Nanobody mutations against ribosome-binding factor A

The starting design was a nanobody that sat with its CDR2 across the strands and a neighbouring helix of bacterial ribosome-binding factor A, and its CDR3 reaching toward the C-terminal helix.

Target: MQTTRQNRISRLIQTDLGDIFVKEMKAALGASLVTVTKVRVTPDLSIARIYVSIFPIGDTTKERVMQAIDDHSGDIRRRLGLREGKQLRIIPHLEFYLDDSLDYIENIERLLKS

Starting nanobody: QVQLQESGGGLVQPGGSLRLSCAASGSSISNMLLGWYRQDPGKGRELVALINQYGMTVYAGSVKGRFTISRDNAKNTVYLEMSSLKPEDTAVYYCNAREVGSRSPDGLFWGQGTQVTVSS

Computed backbone of the complex, before any changes:
């Protein structure tokens, strides 16, 4: 269970990561739809665990898009720090995980291929 | 708790245009995955377009280039601009919203639907 402060920081990171993905990561993500579904921050605020659902578009895979995110994790953290420096004294290290919570619409990938 | 109400459907000639609106109430749509689905008579509901909370979009192949999904979080509304309409686009169109990060059915919301009919 996260505290109120952890929840506030989690929401801030979730919002700012989306902005980074849309504005700064287009080459790495391509046309794929990337959704941050959950952020969990450790109690000491040293680590943010970022859960992403990936809808791969074009000649790619969920795993390749995730690898691109991981390869850019240092740059993503730096950009996060630029956005959050007023509110966070220390920017957490980022860990990215795949999340299938948005795959509940079982046929999204199948419909896109038609 | 979100309630969704579609509007803007109607009868239109082939090649025509319509703008569907989906007004949300009860809660903000700012952190939701939003979509339009449609249902042909005798068939299941199919995805038309999605827009995530960051503005990234995906379209069904049959509508790509003709339909545009957009969101206006300040008005708590999602739109579907439809152009170059074809008889095959005739369907009931449903607005859908899903709370990001929720696995519960309680985080999934549907509107009541609006009829679009494309006919001479």
């Amino acid at each position: 269970m996260q505290t109120t402060r952890q929840n506030r920081i989690s929401r801030l990171i979730q919002t700012d990561l989306g902005d980074i993905f849309v504005k700064e990561m287009k080459a790495a993500l391509g046309a794929s739809l990337v959704t941050v579904t959950k952020v969990r921050v450790t109690p000491d605020l040293s680590i943010a665990r970022i859960y992403v659902s990936i809808f791969p578009i074009g000649d790619t895979t969920k795993e390749r898009v995730m690898q691109a995110i991981d390869d850019h994790s240092g740059d993503i953290r730096r950009r996060l720090g630029l956005r959050e420096g007023k509110q966070l004294r220390i920017i957490p290290h980022l860990e990215f995980y795949l999340d299938d919570s948005l795959d509940y619409i079982e046929n999204i990938e199948r419909l896109l291929k038609s | 708790q979100v309630q969704l109400q579609e509007s803007g459907g109607g009868l239109v000639q082939p090649g025509g245009s319509l703008r569907l609106s989906c007004a949300a109430s009860g809660s903000s749509i700012s952190n939701m995955l939003l979509g339009w689905y449609r249902q042909d008579p005798g068939k299941g509901r199919e995805l038309v377009a999605l827009i995530n909370q960051y503005g990234m979009t995906v379209y069904a192949g049959s509508v790509k280039g003709r339909f545009t999904i957009s969101r206006d979080n300040a008005k708590n509304t999602v739109y579907l601009e439809m152009s170059s309409l074809k008889p095959e686009d005739t369907a009931v169109y449903y607005c859908n919203a899903r709370e990001v990060g929720s696995r519960s059915p309680d985080g999934l919301f549907w509107g009541q639907g609006t009829q679009v009919t494309v006919s001479s």

All structures were modelled, so every effect on binding is a prediction rather than a measurement. Numbering is sequential along each chain, without an antibody scheme. Each variant carried nanobody mutations made on the baseline, the best design up to that point.

1. R98F+V100P. Arg98 had hydrogen-bonded to the backbone of target Ser101 and rested on Tyr104, while Val100 lay against target Thr35 and Thr37. The variant was predicted to bind about as well, and the baseline stayed. Phe98 met target Leu102 and Ile105, and Pro100 kept both threonine contacts. New hydrophobic packing may have offset the lost hydrogen bond.

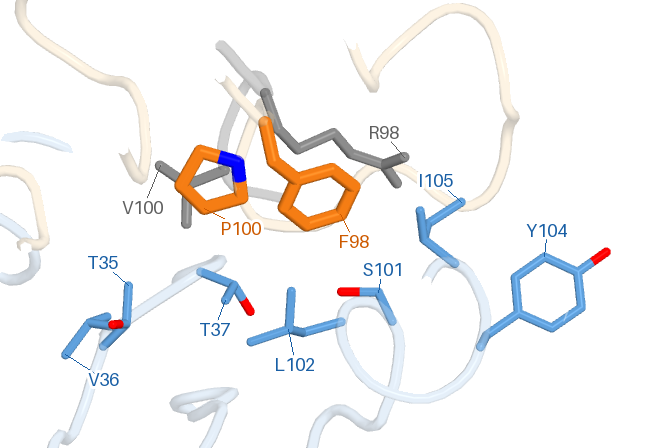
R98F+V100P beside target Thr35, Thr37, Leu102 and Ile105, with old side chains gray, new ones orange and target residues blue. Each close-up shows one of several predicted models, with close polar atoms joined by dashes; only those that persist from model to model count as bonds in the text.

2. L50Y+Y54K+L108F. Leu50 had touched target Phe55, and Tyr54 had bonded to the backbone of target Gln14 while covering Gly18 and Val36. Leu108 had no steady partner. This combination was predicted to bind far worse and had no reliable pose. Glycine leaves a helix surface open for a ring to lie on, and lysine may have covered it poorly.

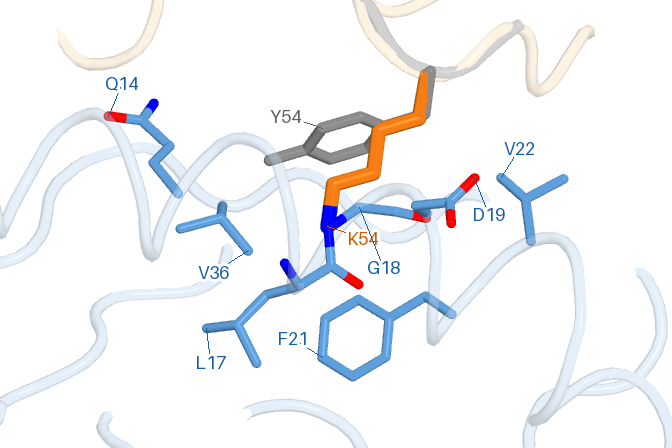
Y54K, overlaid on the baseline pose, near target Gln14, Gly18 and Val36.

3. N52E+M56V. Asn52 had touched target Leu33 and hydrogen-bonded to Thr35 and the Val34 backbone. Met56 had nestled among target Phe21, Val22, Leu33 and Val34. Predicted binding was far worse, with no dependable placement. Valine probably lacked the reach for this hydrophobic patch, and a glutamate side chain cannot donate hydrogen bonds as asparagine does.

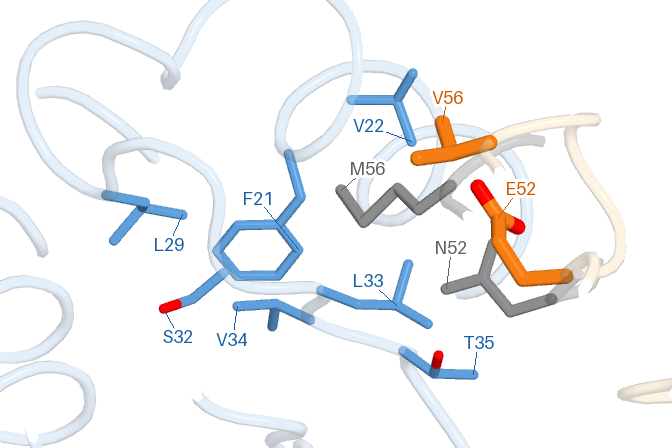
N52E+M56V near target Phe21, Val22, Leu33, Val34 and Thr35.

4. V58A+R98H. Val58 had contacted target Leu33 and Ile57, and Arg98 target Ser101 and Tyr104. The pair was predicted to bind better and became the baseline. Ala58 kept both partners and added target Phe55, while His98 settled against target Ile105. Elsewhere, Tyr54 gained target Val22 and Arg103 lost its salt bridge to target Asp99. The smaller alanine may have let CDR2 sit closer, though neither mutation was tested alone.

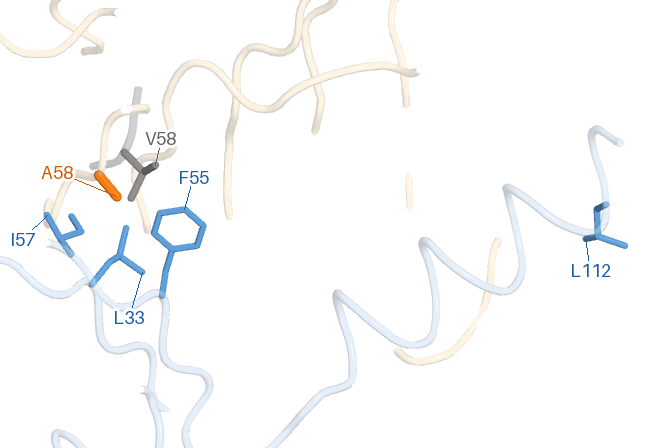
V58A beside target Leu33, Phe55 and Ile57.

5. M56Q+H98R. Met56 had occupied the hydrophobic patch around target Phe21, and His98 had leaned on target Ile105. The variant was predicted to bind far worse and could not be placed with confidence. Arg98 had been compatible with the starting pose, so the likelier cause was glutamine, similar to methionine in length but polar.

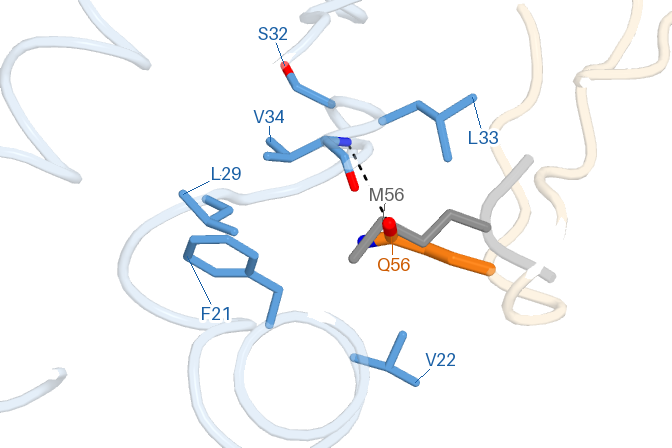
M56Q among target Phe21, Val22, Leu33 and Val34.

6. L50Y+Y54V+A58K. Leu50 had met target Phe55, and Ala58 target Leu33, Phe55 and Ile57. Tyr54 had bonded to the backbone of target Gln14 and covered Gly18, Val22 and Thr35. Binding was predicted to be far worse, and no clear pose emerged. Crowding at 50, loss of the ring at 54 and a charge against hydrophobic residues at 58 were all plausible causes.

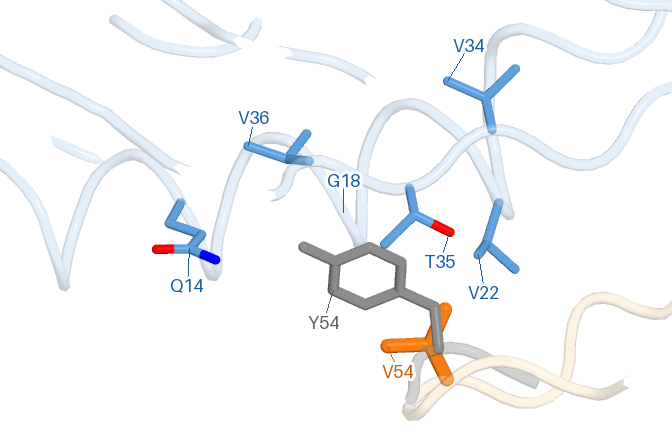
Y54V, overlaid on the baseline pose, near target Gln14, Gly18, Val22 and Thr35.

7. L33I+N52S. The nanobody's Leu33 had only grazed target Leu102, while Asn52 touched target Leu33 and bonded to Val34 and Thr35. Predicted to bind better, this variant became the baseline. Ile33 packed against target Thr35 and Leu102, and Ser52 kept the leucine contact but neither hydrogen bond. Gln53 gained a bond to target Thr35, which Val100 no longer touched. Tyr54 left target Val22 and moved its bond from the backbone to the side chain of Gln14. Better packing by isoleucine and the rearranged bonds may have outweighed the losses.

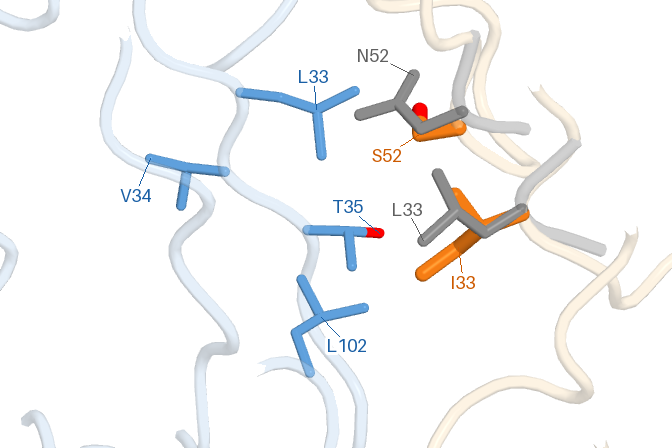
L33I+N52S beside target Leu33, Val34, Thr35 and Leu102.

8. Y54L+S102G+R103Y. Tyr54 had engaged target Gln14 and Gly18, and Ser102 had brushed target Ser101 and Ile105. Arg103 had formed a salt bridge with target Asp100 and lain along Ser101 and Tyr104. The result was predicted to bind far worse, without a trustworthy pose. Leucine could not supply tyrosine's hydrogen bond, nor tyrosine arginine's charge, and either loss may have mattered.

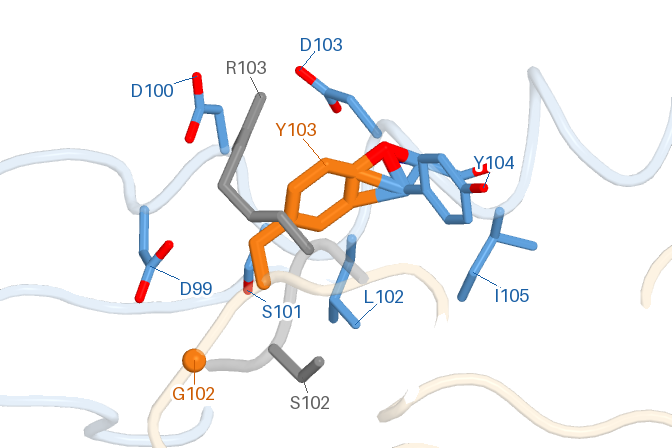
S102G+R103Y near target Asp99, Asp100, Ser101 and Tyr104.

9. A58V+H98Y+R103K. Ala58 had touched target Leu33, His98 target Leu102 and Ile105, and Arg103 target Asp100, Ser101 and Tyr104. Together the mutations were predicted to make binding far worse, leaving the pose uncertain. Keeping a positive charge at 103 was not enough here, perhaps because of added bulk at 58 and 98 or the loss of arginine's broad guanidinium group.

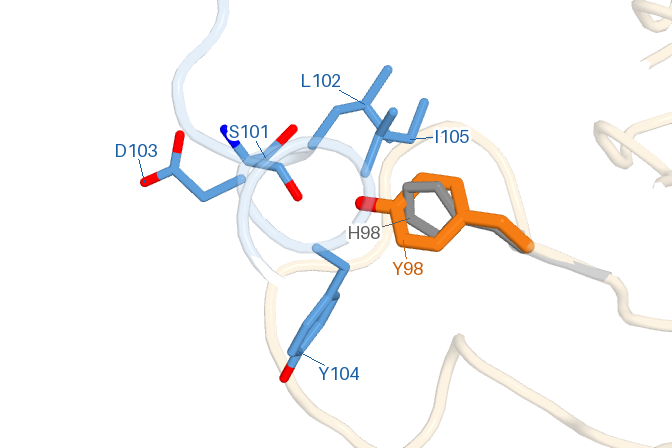
H98Y near target Ser101, Leu102, Tyr104 and Ile105.

10. R103L+S104T. Arg103 had paired with target Asp100, while Ser104 had scarcely reached target Ile105. This variant was predicted to bind far worse and had no convincing placement. Putting leucine beside an acidic loop probably cost more than the modest change to threonine.

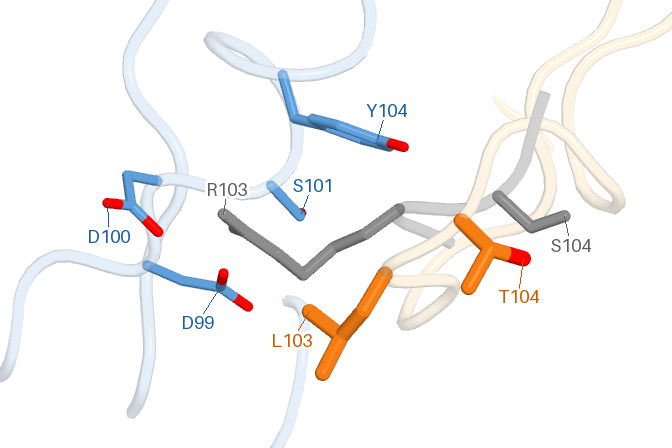
R103L+S104T beside target Asp99, Asp100, Ser101 and Tyr104.

11. M32Y+S52N+Q53N. Met32 had lacked a steady contact, Ser52 had touched target Leu33, and Gln53 had bonded to target Thr35 and the Val36 backbone. The variant was predicted to bind better and was carried forward as the baseline. Asn52 recovered its bonds to target Val34 and Thr35, Asn53 only skimmed that threonine, and Tyr32 found no steady partner. Tyr54 traded target Gln14 for a bond to the Val34 backbone and contact with Thr35, while Leu50 gained target Leu33. A closer fit along this strand was a plausible explanation, although no mutation was isolated.

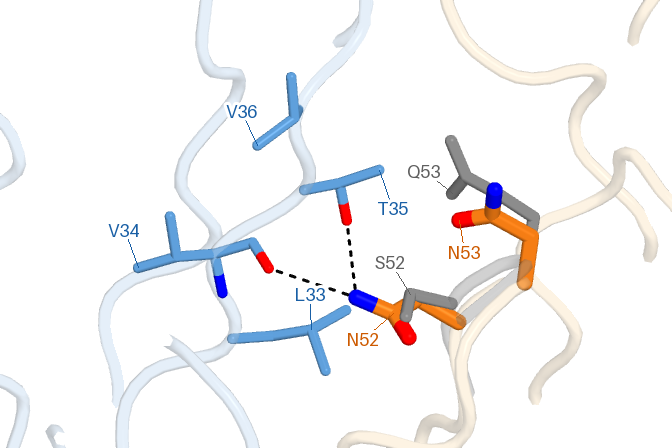
S52N+Q53N along target Leu33, Val34, Thr35 and Val36.

12. I33E+Y59R+R103L. Ile33 had rested on target Thr35, Tyr59 had grazed target Ile57, and Arg103 had bridged to both target Asp99 and Asp100. The prediction was for far worse binding, with no reliable pose. Leucine again removed the charge facing the acidic loop, and glutamate may have been a poor substitute for isoleucine's packing.

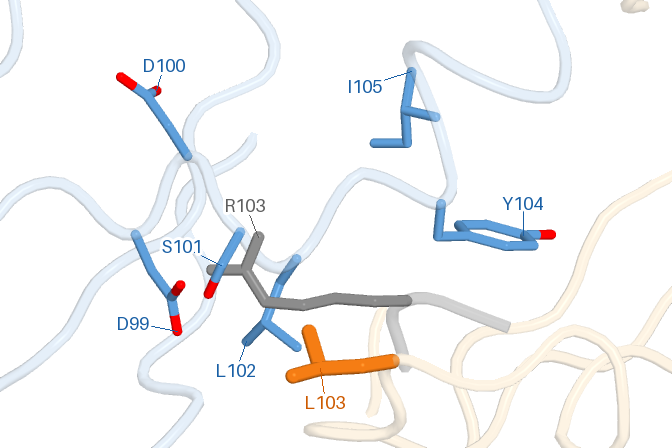
R103L near target Asp99, Asp100, Ser101 and Tyr104.

13. M56L+A58L. Met56 had spanned target Phe21, Val22, Leu33 and Val34, and Ala58 had met target Leu33 and Ile57. With both leucines, the nanobody was predicted to bind far worse. Leu56 retained only target Val22, although Leu58 added target Ser32 and Phe55, and Tyr54 reached target Phe21. Branched leucine may have fitted the patch less well than flexible methionine, or bulk at 58 may have pushed it out.

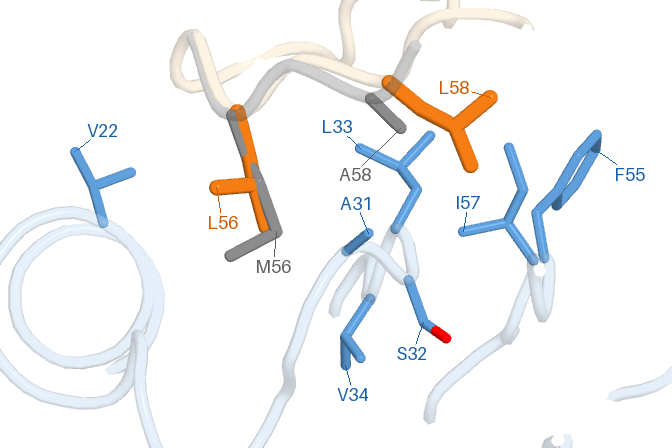
M56L+A58L among target Val22, Ser32, Leu33, Phe55 and Ile57.

14. R103S+S104K. Arg103 had held target Asp99 and Asp100 and lain against Ser101 and Tyr104, while Ser104 brushed target Ile105. The variant was predicted to bind worse. Both new residues made only glancing contact with target Tyr104. Moving the positive charge along by one position apparently could not replace the salt bridges.

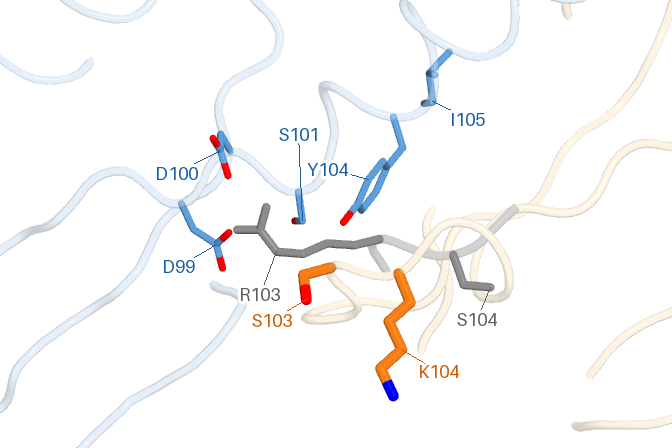
R103S+S104K beside target Asp99, Asp100 and Tyr104.

15. I33T+V100N+P105L. Ile33 had packed against target Thr35, Val100 against target Thr35 and Thr37, and Pro105 had lightly touched target Ile105 and Ile108. This set was predicted to bind far worse. Thr33 and Asn100 kept only faint threonine contacts, and Leu105 grazed target Tyr104. His98 gained target Ser101, but Leu50 lost target Leu33 and Arg103 its bridge to target Asp99. The threonines, which carry methyl groups, seemed to prefer nonpolar partners at 33 and 100.

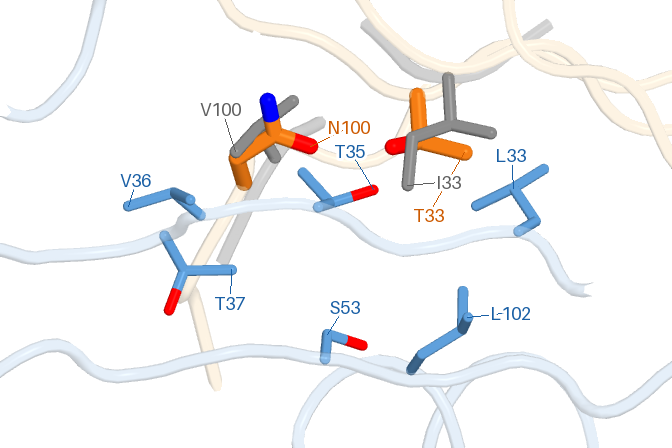
I33T+V100N near target Thr35, Thr37 and Leu102.

16. N52G+M56A. Asn52 had bonded to target Val34 and Thr35, and Met56 had filled the adjoining hydrophobic patch. Predicted binding was far worse, and the pose was unresolved. Since serine had been tolerated at 52, losing methionine was the stronger suspect, though glycine may also have loosened the loop.

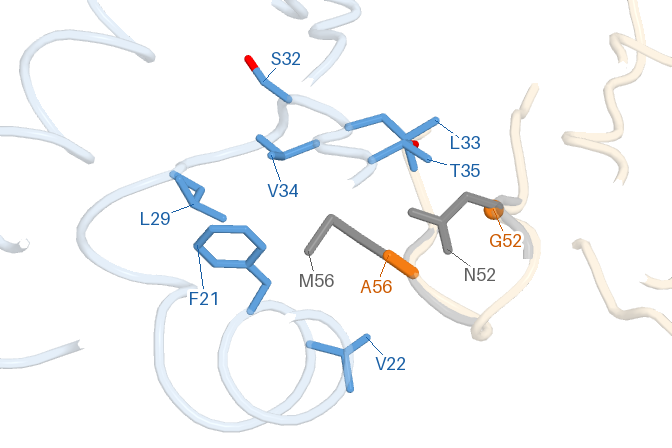
N52G+M56A, overlaid on the baseline pose, near target Phe21, Val22, Val34 and Thr35.

The best design was variant 11, predicted to bind far better than the start and modelled with a confident interface. It carried M32Y+L33I+Q53N+V58A+R98H, with position 52 back at asparagine.

Final nanobody: QVQLQESGGGLVQPGGSLRLSCAASGSSISNYILGWYRQDPGKGRELVALINNYGMTAYAGSVKGRFTISRDNAKNTVYLEMSSLKPEDTAVYYCNAHEVGSRSPDGLFWGQGTQVTVSS

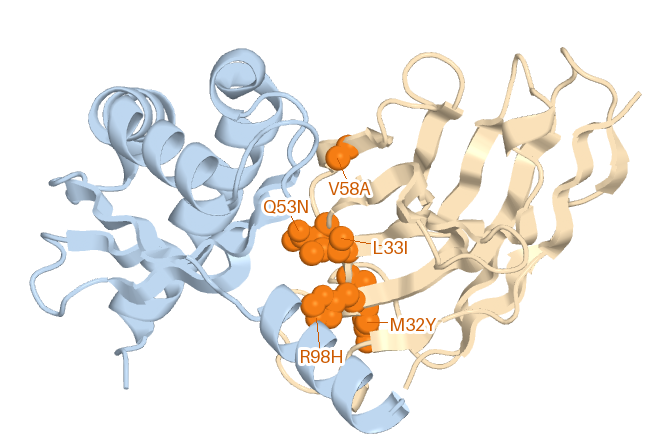
The final complex, with the target pale blue, the nanobody pale orange and side chains differing from the start as orange spheres.

The predictions favored a mostly hydrophobic CDR2 face with hydrogen bonds to the target strand. Flexible Met56 filled the patch around target Phe21, Tyr54 covered target Gly18 and bonded to the Val34 and Val36 backbone, and a small polar residue suited position 52. Leu47, Leu50 and a compact Ala58 together covered target Leu33, Phe55 and Ile57. Beyond this face, the models favored nonpolar residues at 33 and 100 against the target threonines, His98 and Leu108 on the C-terminal helix, and Arg103 facing target Asp99 and Asp100.

Because mutations always came in groups, these preferences remained inferences. The predictions argued against replacing Met56, Tyr54 or Arg103, adding bulk at 50 or 58, and putting polar or charged side chains at 33 and 100.